Researcher: The target is a phage replication protein from Lactobacillales, possibly just one domain of it: MAITVKKELFMLALVTEPNVRKAYEKANISNNTAYKWLNDKEFQSAFTQFKREMMRATTARLQSHTTNAVDVLSKIMVDENAPANARVQSVRTILEYAYKGIELEDISERVERLERNLINDD

The starting binder is an antibody Fv: VH: QVQLQESGAEVMKPGASVKISCKATGYTFTKYAMEWVKQRPGHGLEWIGEIDPKSGSAYYNEKFKGKATFTADTSSNTAYMQLSSLTSEDSAVYYCARFQFGNWYWGQGTTLTVSS VL: DIELTQSPATLSVTPGDSVSLSCRASQSVSNYLHWYQQKSHESPRLLIKYATQSISGIPSRFSGSGSGTDFTLSINSVETEDFGMYFCQQIYDDVLTFGGGTKLEIK

Where is the site?

Modeller: It spans the target's N-terminal residues and adjoining helix, the stretch from Glu25 to Asn28, and a helical face between Glu42 and Arg61. All structures and outcomes here are computed, not measured. H: and L: mark the antibody's heavy and light chains, each numbered sequentially, and unprefixed residues belong to the target. The starting design is our first baseline, and it has no reliable pose.

Researcher: What happens with L:Tyr32→Leu in CDR-L1 and L:Ile91→Leu in CDR-L3?

Modeller: The pair comes out ahead in the prediction and becomes the baseline. A defined pose appears, with L:Leu32 against Ala27, while L:Leu91 touches Leu9 and hydrogen-bonds to Lys6 through its backbone. Leucine plausibly suits these nonpolar neighbours, but neither mutation can be credited alone.

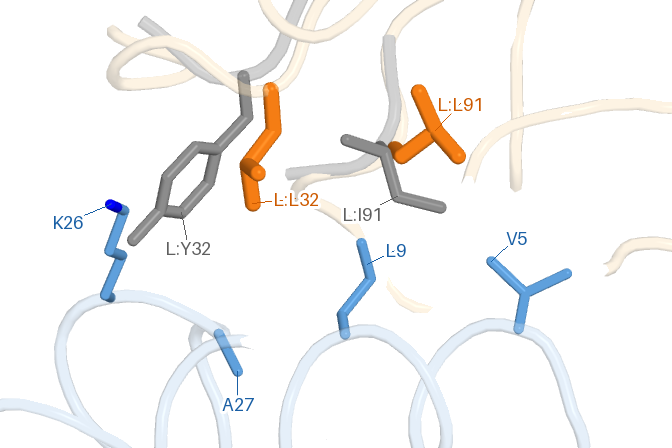
L:Tyr32→Leu and L:Ile91→Leu near Val5, Leu9, Lys26 and Ala27, with the old binder laid onto the new pose, old side chains gray, new ones orange and target residues blue. In every panel, a dashed line is a polar contact in that particular model; the text follows the consensus of the predictions, so the two can differ.

Researcher: And L:Ser56→Gly in CDR-L2 with L:Tyr92→Arg in CDR-L3?

Modeller: Predicted affinity is about the same, so the baseline stands. Glycine gives up a faint contact with Arg61. Arginine keeps the backbone bond to Lys6 and still lies against Asn28, but loses its hydrogen bonding to Asn28. Elsewhere, H:Tyr32 releases Glu53 and L:Leu32 leaves Ala27, so these contacts appear dispensable.

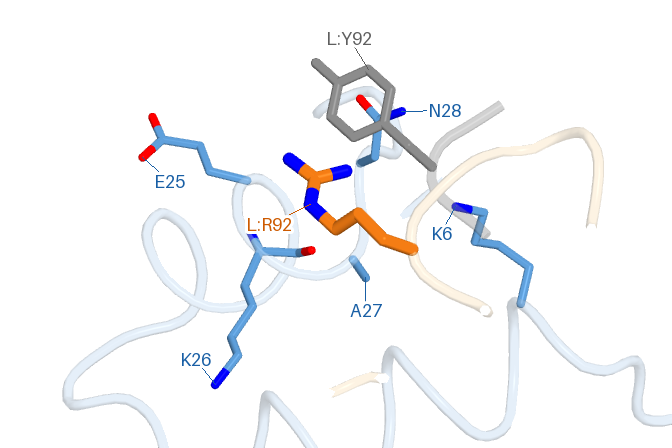
L:Tyr92→Arg beside Lys6 and the stretch from Glu25 to Asn28.

Researcher: What about H:Phe101→Leu in CDR-H3?

Modeller: That is computed to be favorable, and it is carried forward. Both side chains sit against Phe50, Glu53 and Met54, with the backbone bonded to Glu8, and the only loss is L:Leu32's contact with Ala27. The contacts don't explain the gain, though a smaller, flexible hydrophobe may fit this helical face more comfortably.

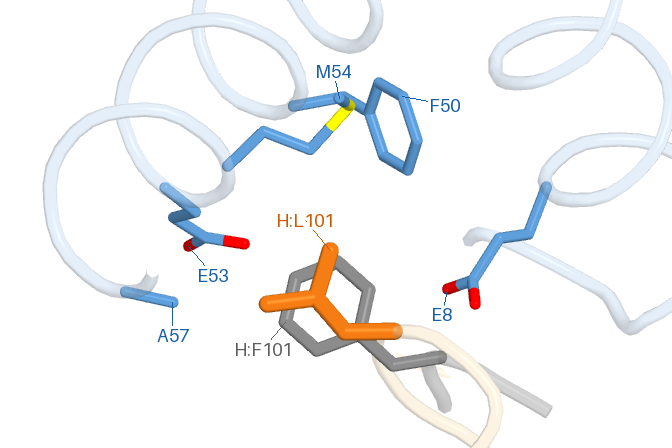
H:Phe101→Leu among Glu8, Phe50, Glu53, Met54 and Ala57.

Researcher: How does H:Phe99→Val, in the same loop, fare?

Modeller: It comes out level, and H:Phe99 stays. Valine still meets Val5 but no longer reaches Glu8, and H:Trp104 loses touch with Val5. A small nonpolar side chain seems sufficient here.

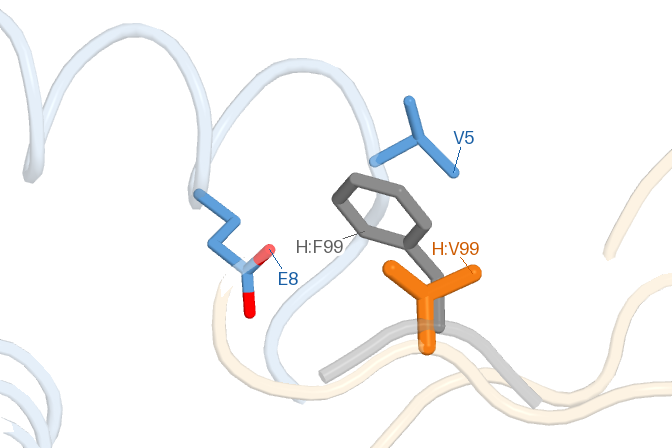
H:Phe99→Val next to Val5 and Glu8.

Researcher: Next, H:Asp52→Phe in CDR-H2 with L:Asp93→Trp in CDR-L3?

Modeller: Predicted affinity is far lower, and both are dropped. The binder no longer has a dependable pose. H:Asp52 normally rests against Ala2 and hydrogen-bonds to its backbone, which a phenyl ring cannot do, while L:Asp93 only grazes Lys6 and Asn28. That makes H:Phe52 the likelier cause, though the pair doesn't isolate it.

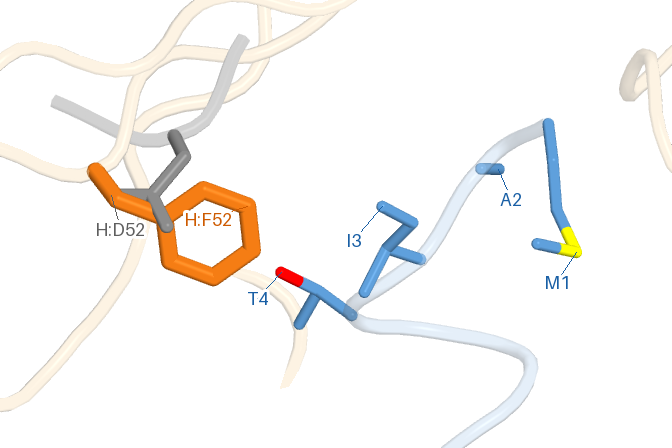
H:Asp52→Phe beside Met1, Ala2, Ile3 and Thr4.

Researcher: What of H:Phe99→Asp with L:Leu32→Phe?

Modeller: This variant falls far behind in the prediction and is discarded. Its placement becomes uncertain. In the baseline, L:Leu32 now touches Leu9, and H:Phe99 covers Val5 and Glu8. Aspartate would put a negative charge beside a hydrophobe and another acid, a plausible penalty that valine avoids, but the larger L:Phe32 could also contribute.

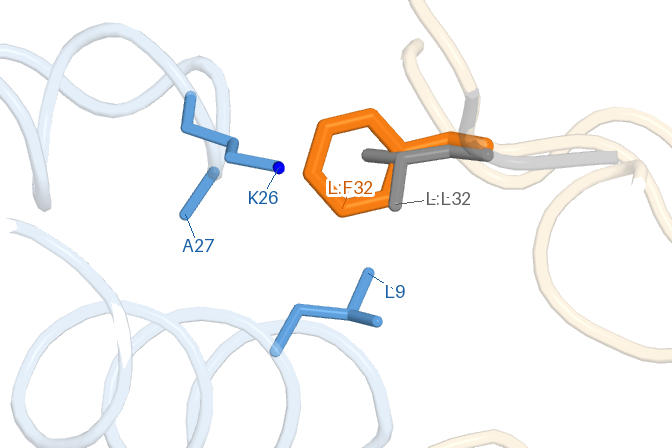
L:Leu32→Phe near Leu9, Lys26 and Ala27, with the variant laid onto the earlier design's pose.

Researcher: And L:Ser54→Glu in CDR-L2 with L:Asp93→Trp?

Modeller: These are computed to be strongly unfavorable, so neither is kept. No settled pose remains. L:Ser54 hydrogen-bonds to Arg61 in the baseline, and although glutamate complements arginine in charge, it may be too long for that spot. L:Trp93 again replaces a marginal contact, and its share of the loss is unclear.

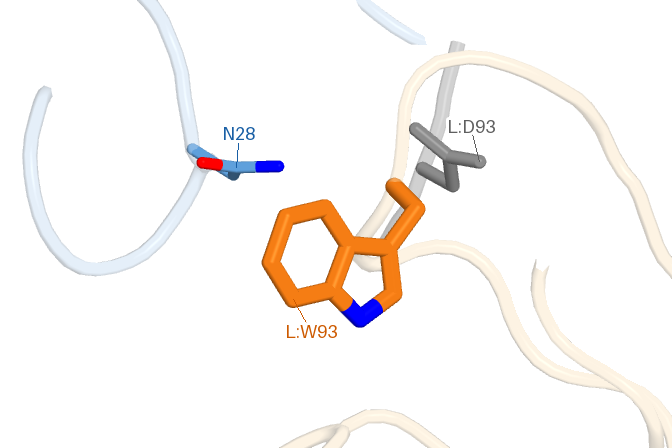
L:Asp93→Trp near Asn28, with the variant laid onto the earlier design's pose.

Researcher: What do H:Lys31→Phe and H:Ala33→Asn do in CDR-H1?

Modeller: They leave the design far behind in the prediction, and the baseline holds. The model can no longer place the binder with confidence. Both original residues bond backbone to backbone with Ile3. H:Lys31 also touches and hydrogen-bonds to Gln49, and H:Ala33 lies against Thr4. Phenylalanine lacks lysine's hydrogen-bond donor and asparagine needs more room than alanine, so either might unsettle this pairing.

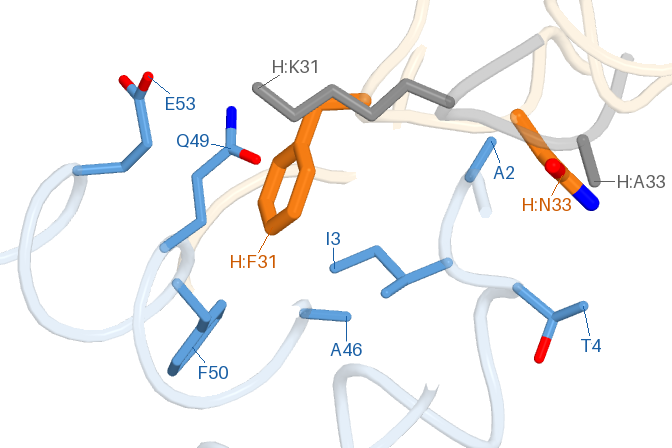
H:Lys31→Phe and H:Ala33→Asn near Ala2, Ile3, Thr4, Gln49 and Glu53.

Researcher: How about L:Asn31→Asp in CDR-L1?

Modeller: Predicted affinity is higher, making this the new baseline. Asparagine only brushes Lys26, whereas aspartate forms a salt bridge with it. The mutation adds a complementary charge with almost no change in shape, which probably accounts for the gain.

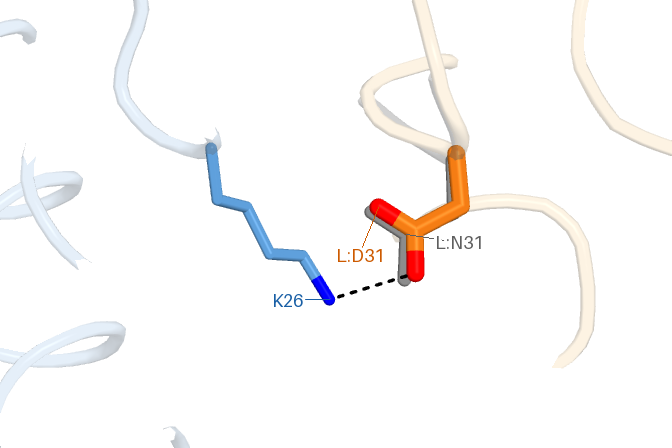
L:Asn31→Asp beside Lys26.

Researcher: What about H:Asp52→Leu with H:Gln100→Ile in CDR-H3?

Modeller: The pair is computed to be highly unfavorable and is set aside. There is no trustworthy pose. Leucine cannot make aspartate's bond to the Ala2 backbone, nor isoleucine glutamine's bond to Glu53. Both variants with a hydrophobe at H:52 lose their pose, which suggests a polar requirement, although each carries a second mutation.

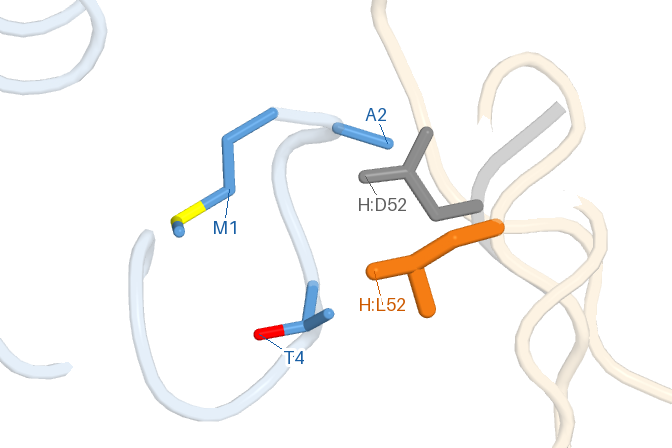
H:Asp52→Leu near Met1, Ala2 and Thr4.

Researcher: And H:Ala33→Tyr with L:Ser30→Gly in CDR-L1?

Modeller: Predicted affinity is much lower, so we keep the baseline. The docking becomes ill-defined. L:Ser30 has only a glancing contact with Lys26 to lose, while H:Ala33 sits against Thr4 with its backbone paired to Ile3. As with asparagine, I suspect there is too little room at H:33, though glycine could also loosen its own loop.

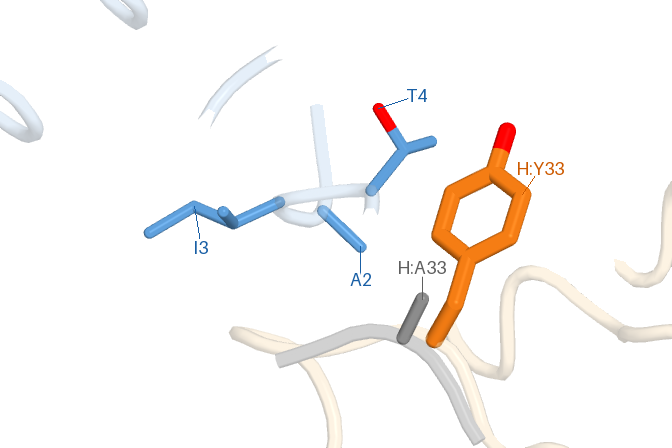
H:Ala33→Tyr beside Ala2, Ile3 and Thr4.

Researcher: What comes of H:Leu101→Val with L:Asp93→Glu?

Modeller: It comes out far behind in the prediction and is not retained. Valine loses Phe50, Glu53, Met54 and the backbone bond to Glu8, and only skims Glu8, Leu9 and Leu12. H:Gly102 also loses its bond to Glu8, H:Trp104 leaves Val5, and L:Tyr92 loses a hydrogen bond to Asn28. L:Glu93 stays as peripheral as aspartate, so the likelier explanation is that short, β-branched valine cannot reach the helical face.

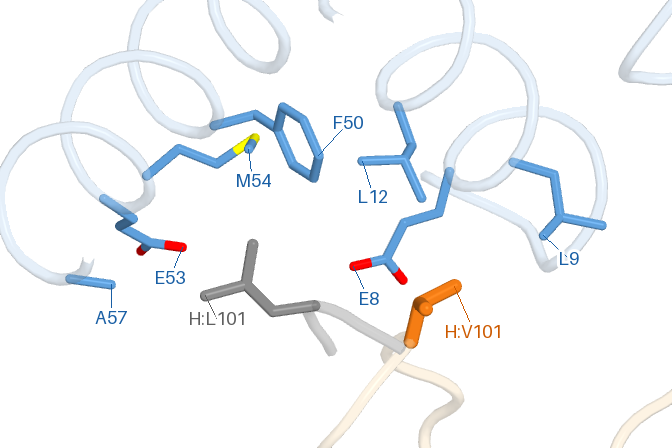
H:Leu101→Val among Glu8, Leu9, Leu12, Phe50, Glu53 and Met54.

Researcher: And L:Leu32→Phe with L:Tyr92→Leu?

Modeller: The prediction is essentially unchanged, as is the baseline. L:Phe32 keeps Leu9 and adds Lys26. L:Leu92 retains the backbone bond to Lys6 and rests on Ala27 and Asn28, without tyrosine's hydrogen bonding to Asn28. H:Lys31 gains contact with Ile3, and L:Leu91 with Val5, to no net benefit. Since L:Phe32 is tolerated here, H:Asp99 looks more responsible for the sixth round's loss.

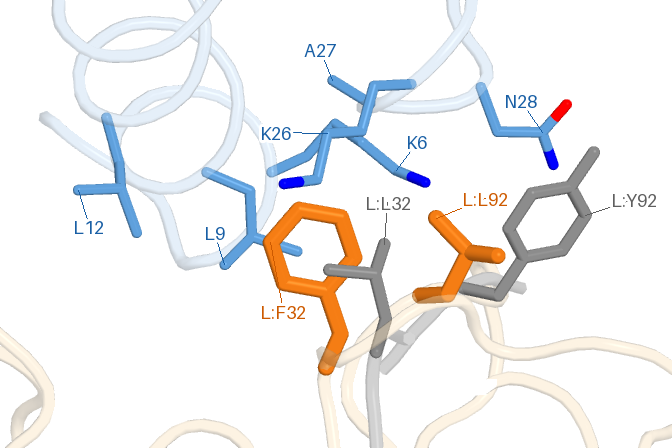
L:Tyr92→Leu and L:Leu32→Phe near Lys6, Leu9, Lys26, Ala27 and Asn28.

Researcher: What about L:Tyr50→Ile in CDR-L2 with L:Tyr92→His?

Modeller: Together they are computed to be very unfavorable, and neither stays. L:Tyr50 spans Leu9 and Leu12, but isoleucine reaches only Leu12, and L:Leu32 also loses Leu9. Histidine keeps the backbone bonds to Lys6 and Asn28, though not the side-chain bond. The heavy chain rearranges too: H:Glu35 meets Val5, H:Phe99 meets Leu9, and H:Gln100 replaces H:Gly102 in bonding to Glu8. Given the tolerance seen at L:92, I lean toward loss of the broad L:Tyr50 ring as the cause.

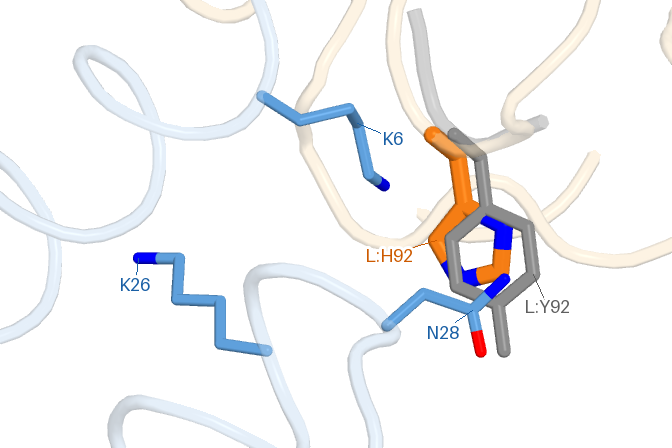
L:Tyr92→His beside Lys6, Lys26 and Asn28.

Researcher: How do H:Tyr32→Leu in CDR-H1 and L:Asp93→Trp fare?

Modeller: They come out ahead in the prediction, and both enter the baseline. H:Leu32 trades tyrosine's packing with Ile3 and bond to Glu53 for light contact with Ala2 and Ile3. L:Trp93 only grazes Lys6 and Asn28, and L:Tyr92 loses its side-chain bond to Asn28. These contacts don't account for the gain or say which mutation supplies it. Tryptophan is acceptable in this setting, however, which points more toward H:Phe52 and L:Glu54 in the earlier pairs.

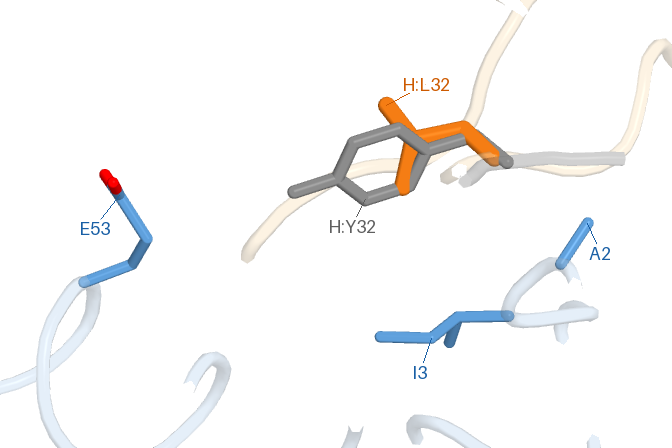
H:Tyr32→Leu near Ala2, Ile3 and Glu53.

Researcher: And H:Leu101→His with L:Tyr92→Leu?

Modeller: Predicted affinity is lower, so the baseline remains. Histidine keeps Glu8, Phe50 and Glu53 and adds a hydrogen bond to Glu53, but loses Met54. L:Leu92 preserves tyrosine's contacts with Lys6 and Asn28. The new polar bond probably fails to repay the lost hydrophobic packing, though the pair leaves some doubt.

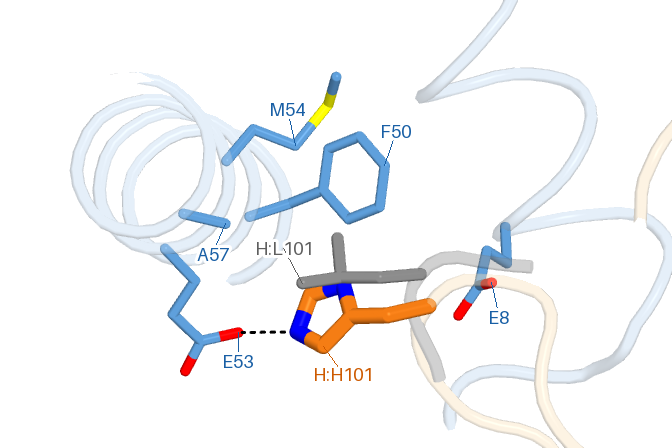
H:Leu101→His among Glu8, Phe50, Glu53, Met54 and Ala57.

Researcher: Which design is best overall?

Modeller: The baseline from the fifteenth round, which comes out far ahead of the start in the prediction and has a confidently modelled interface. It carries H:Tyr32→Leu, H:Phe101→Leu, L:Asn31→Asp, L:Tyr32→Leu, L:Ile91→Leu and L:Asp93→Trp.

Its sequence is: VH: QVQLQESGAEVMKPGASVKISCKATGYTFTKLAMEWVKQRPGHGLEWIGEIDPKSGSAYYNEKFKGKATFTADTSSNTAYMQLSSLTSEDSAVYYCARFQLGNWYWGQGTTLTVSS VL: DIELTQSPATLSVTPGDSVSLSCRASQSVSDLLHWYQQKSHESPRLLIKYATQSISGIPSRFSGSGSGTDFTLSINSVETEDFGMYFCQQLYWDVLTFGGGTKLEIK

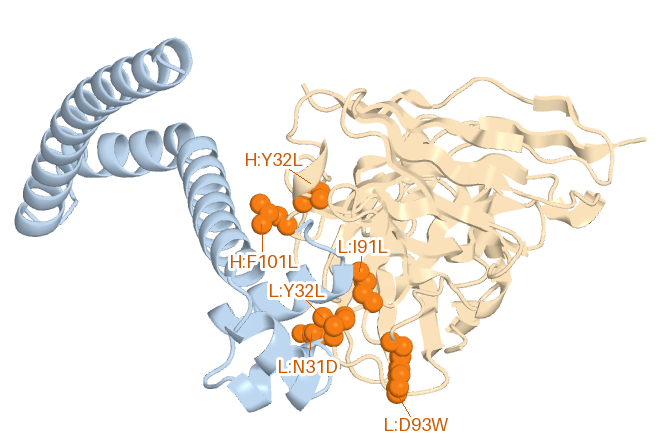
The whole final complex, with the target pale blue, the binder pale orange and side chains that differ from the start as orange spheres.

Researcher: So what does this target want from a binder?

Modeller: The predictions favor a close grip on its N-terminus, with the H:Lys31 and H:Ala33 backbones paired to Ile3, H:Asp52 bonded to Ala2, and H:Glu50 against Thr4. They favor nonpolar cover on the adjoining helix: H:Phe99, H:Trp104 and L:Leu96 on Val5, L:Leu32 on Leu9, and L:Tyr50 across Leu9 and Leu12. Leucine does best of the residues tried at H:101, reaching Phe50 and Met54 while its backbone and that of H:Gly102 hold Glu8. At the rim, they favor aspartate at L:31 for Lys26 and keeping L:Ser54 for Arg61. L:92 bonds through its backbone and seems to accept varied side chains.

The cautions all come from paired mutations, so they are inferences. The predictions argue against enlarging H:Ala33, putting a hydrophobe at H:52 or an acid at H:99 or L:54, shrinking L:Tyr50, and using a short or polar side chain at H:101.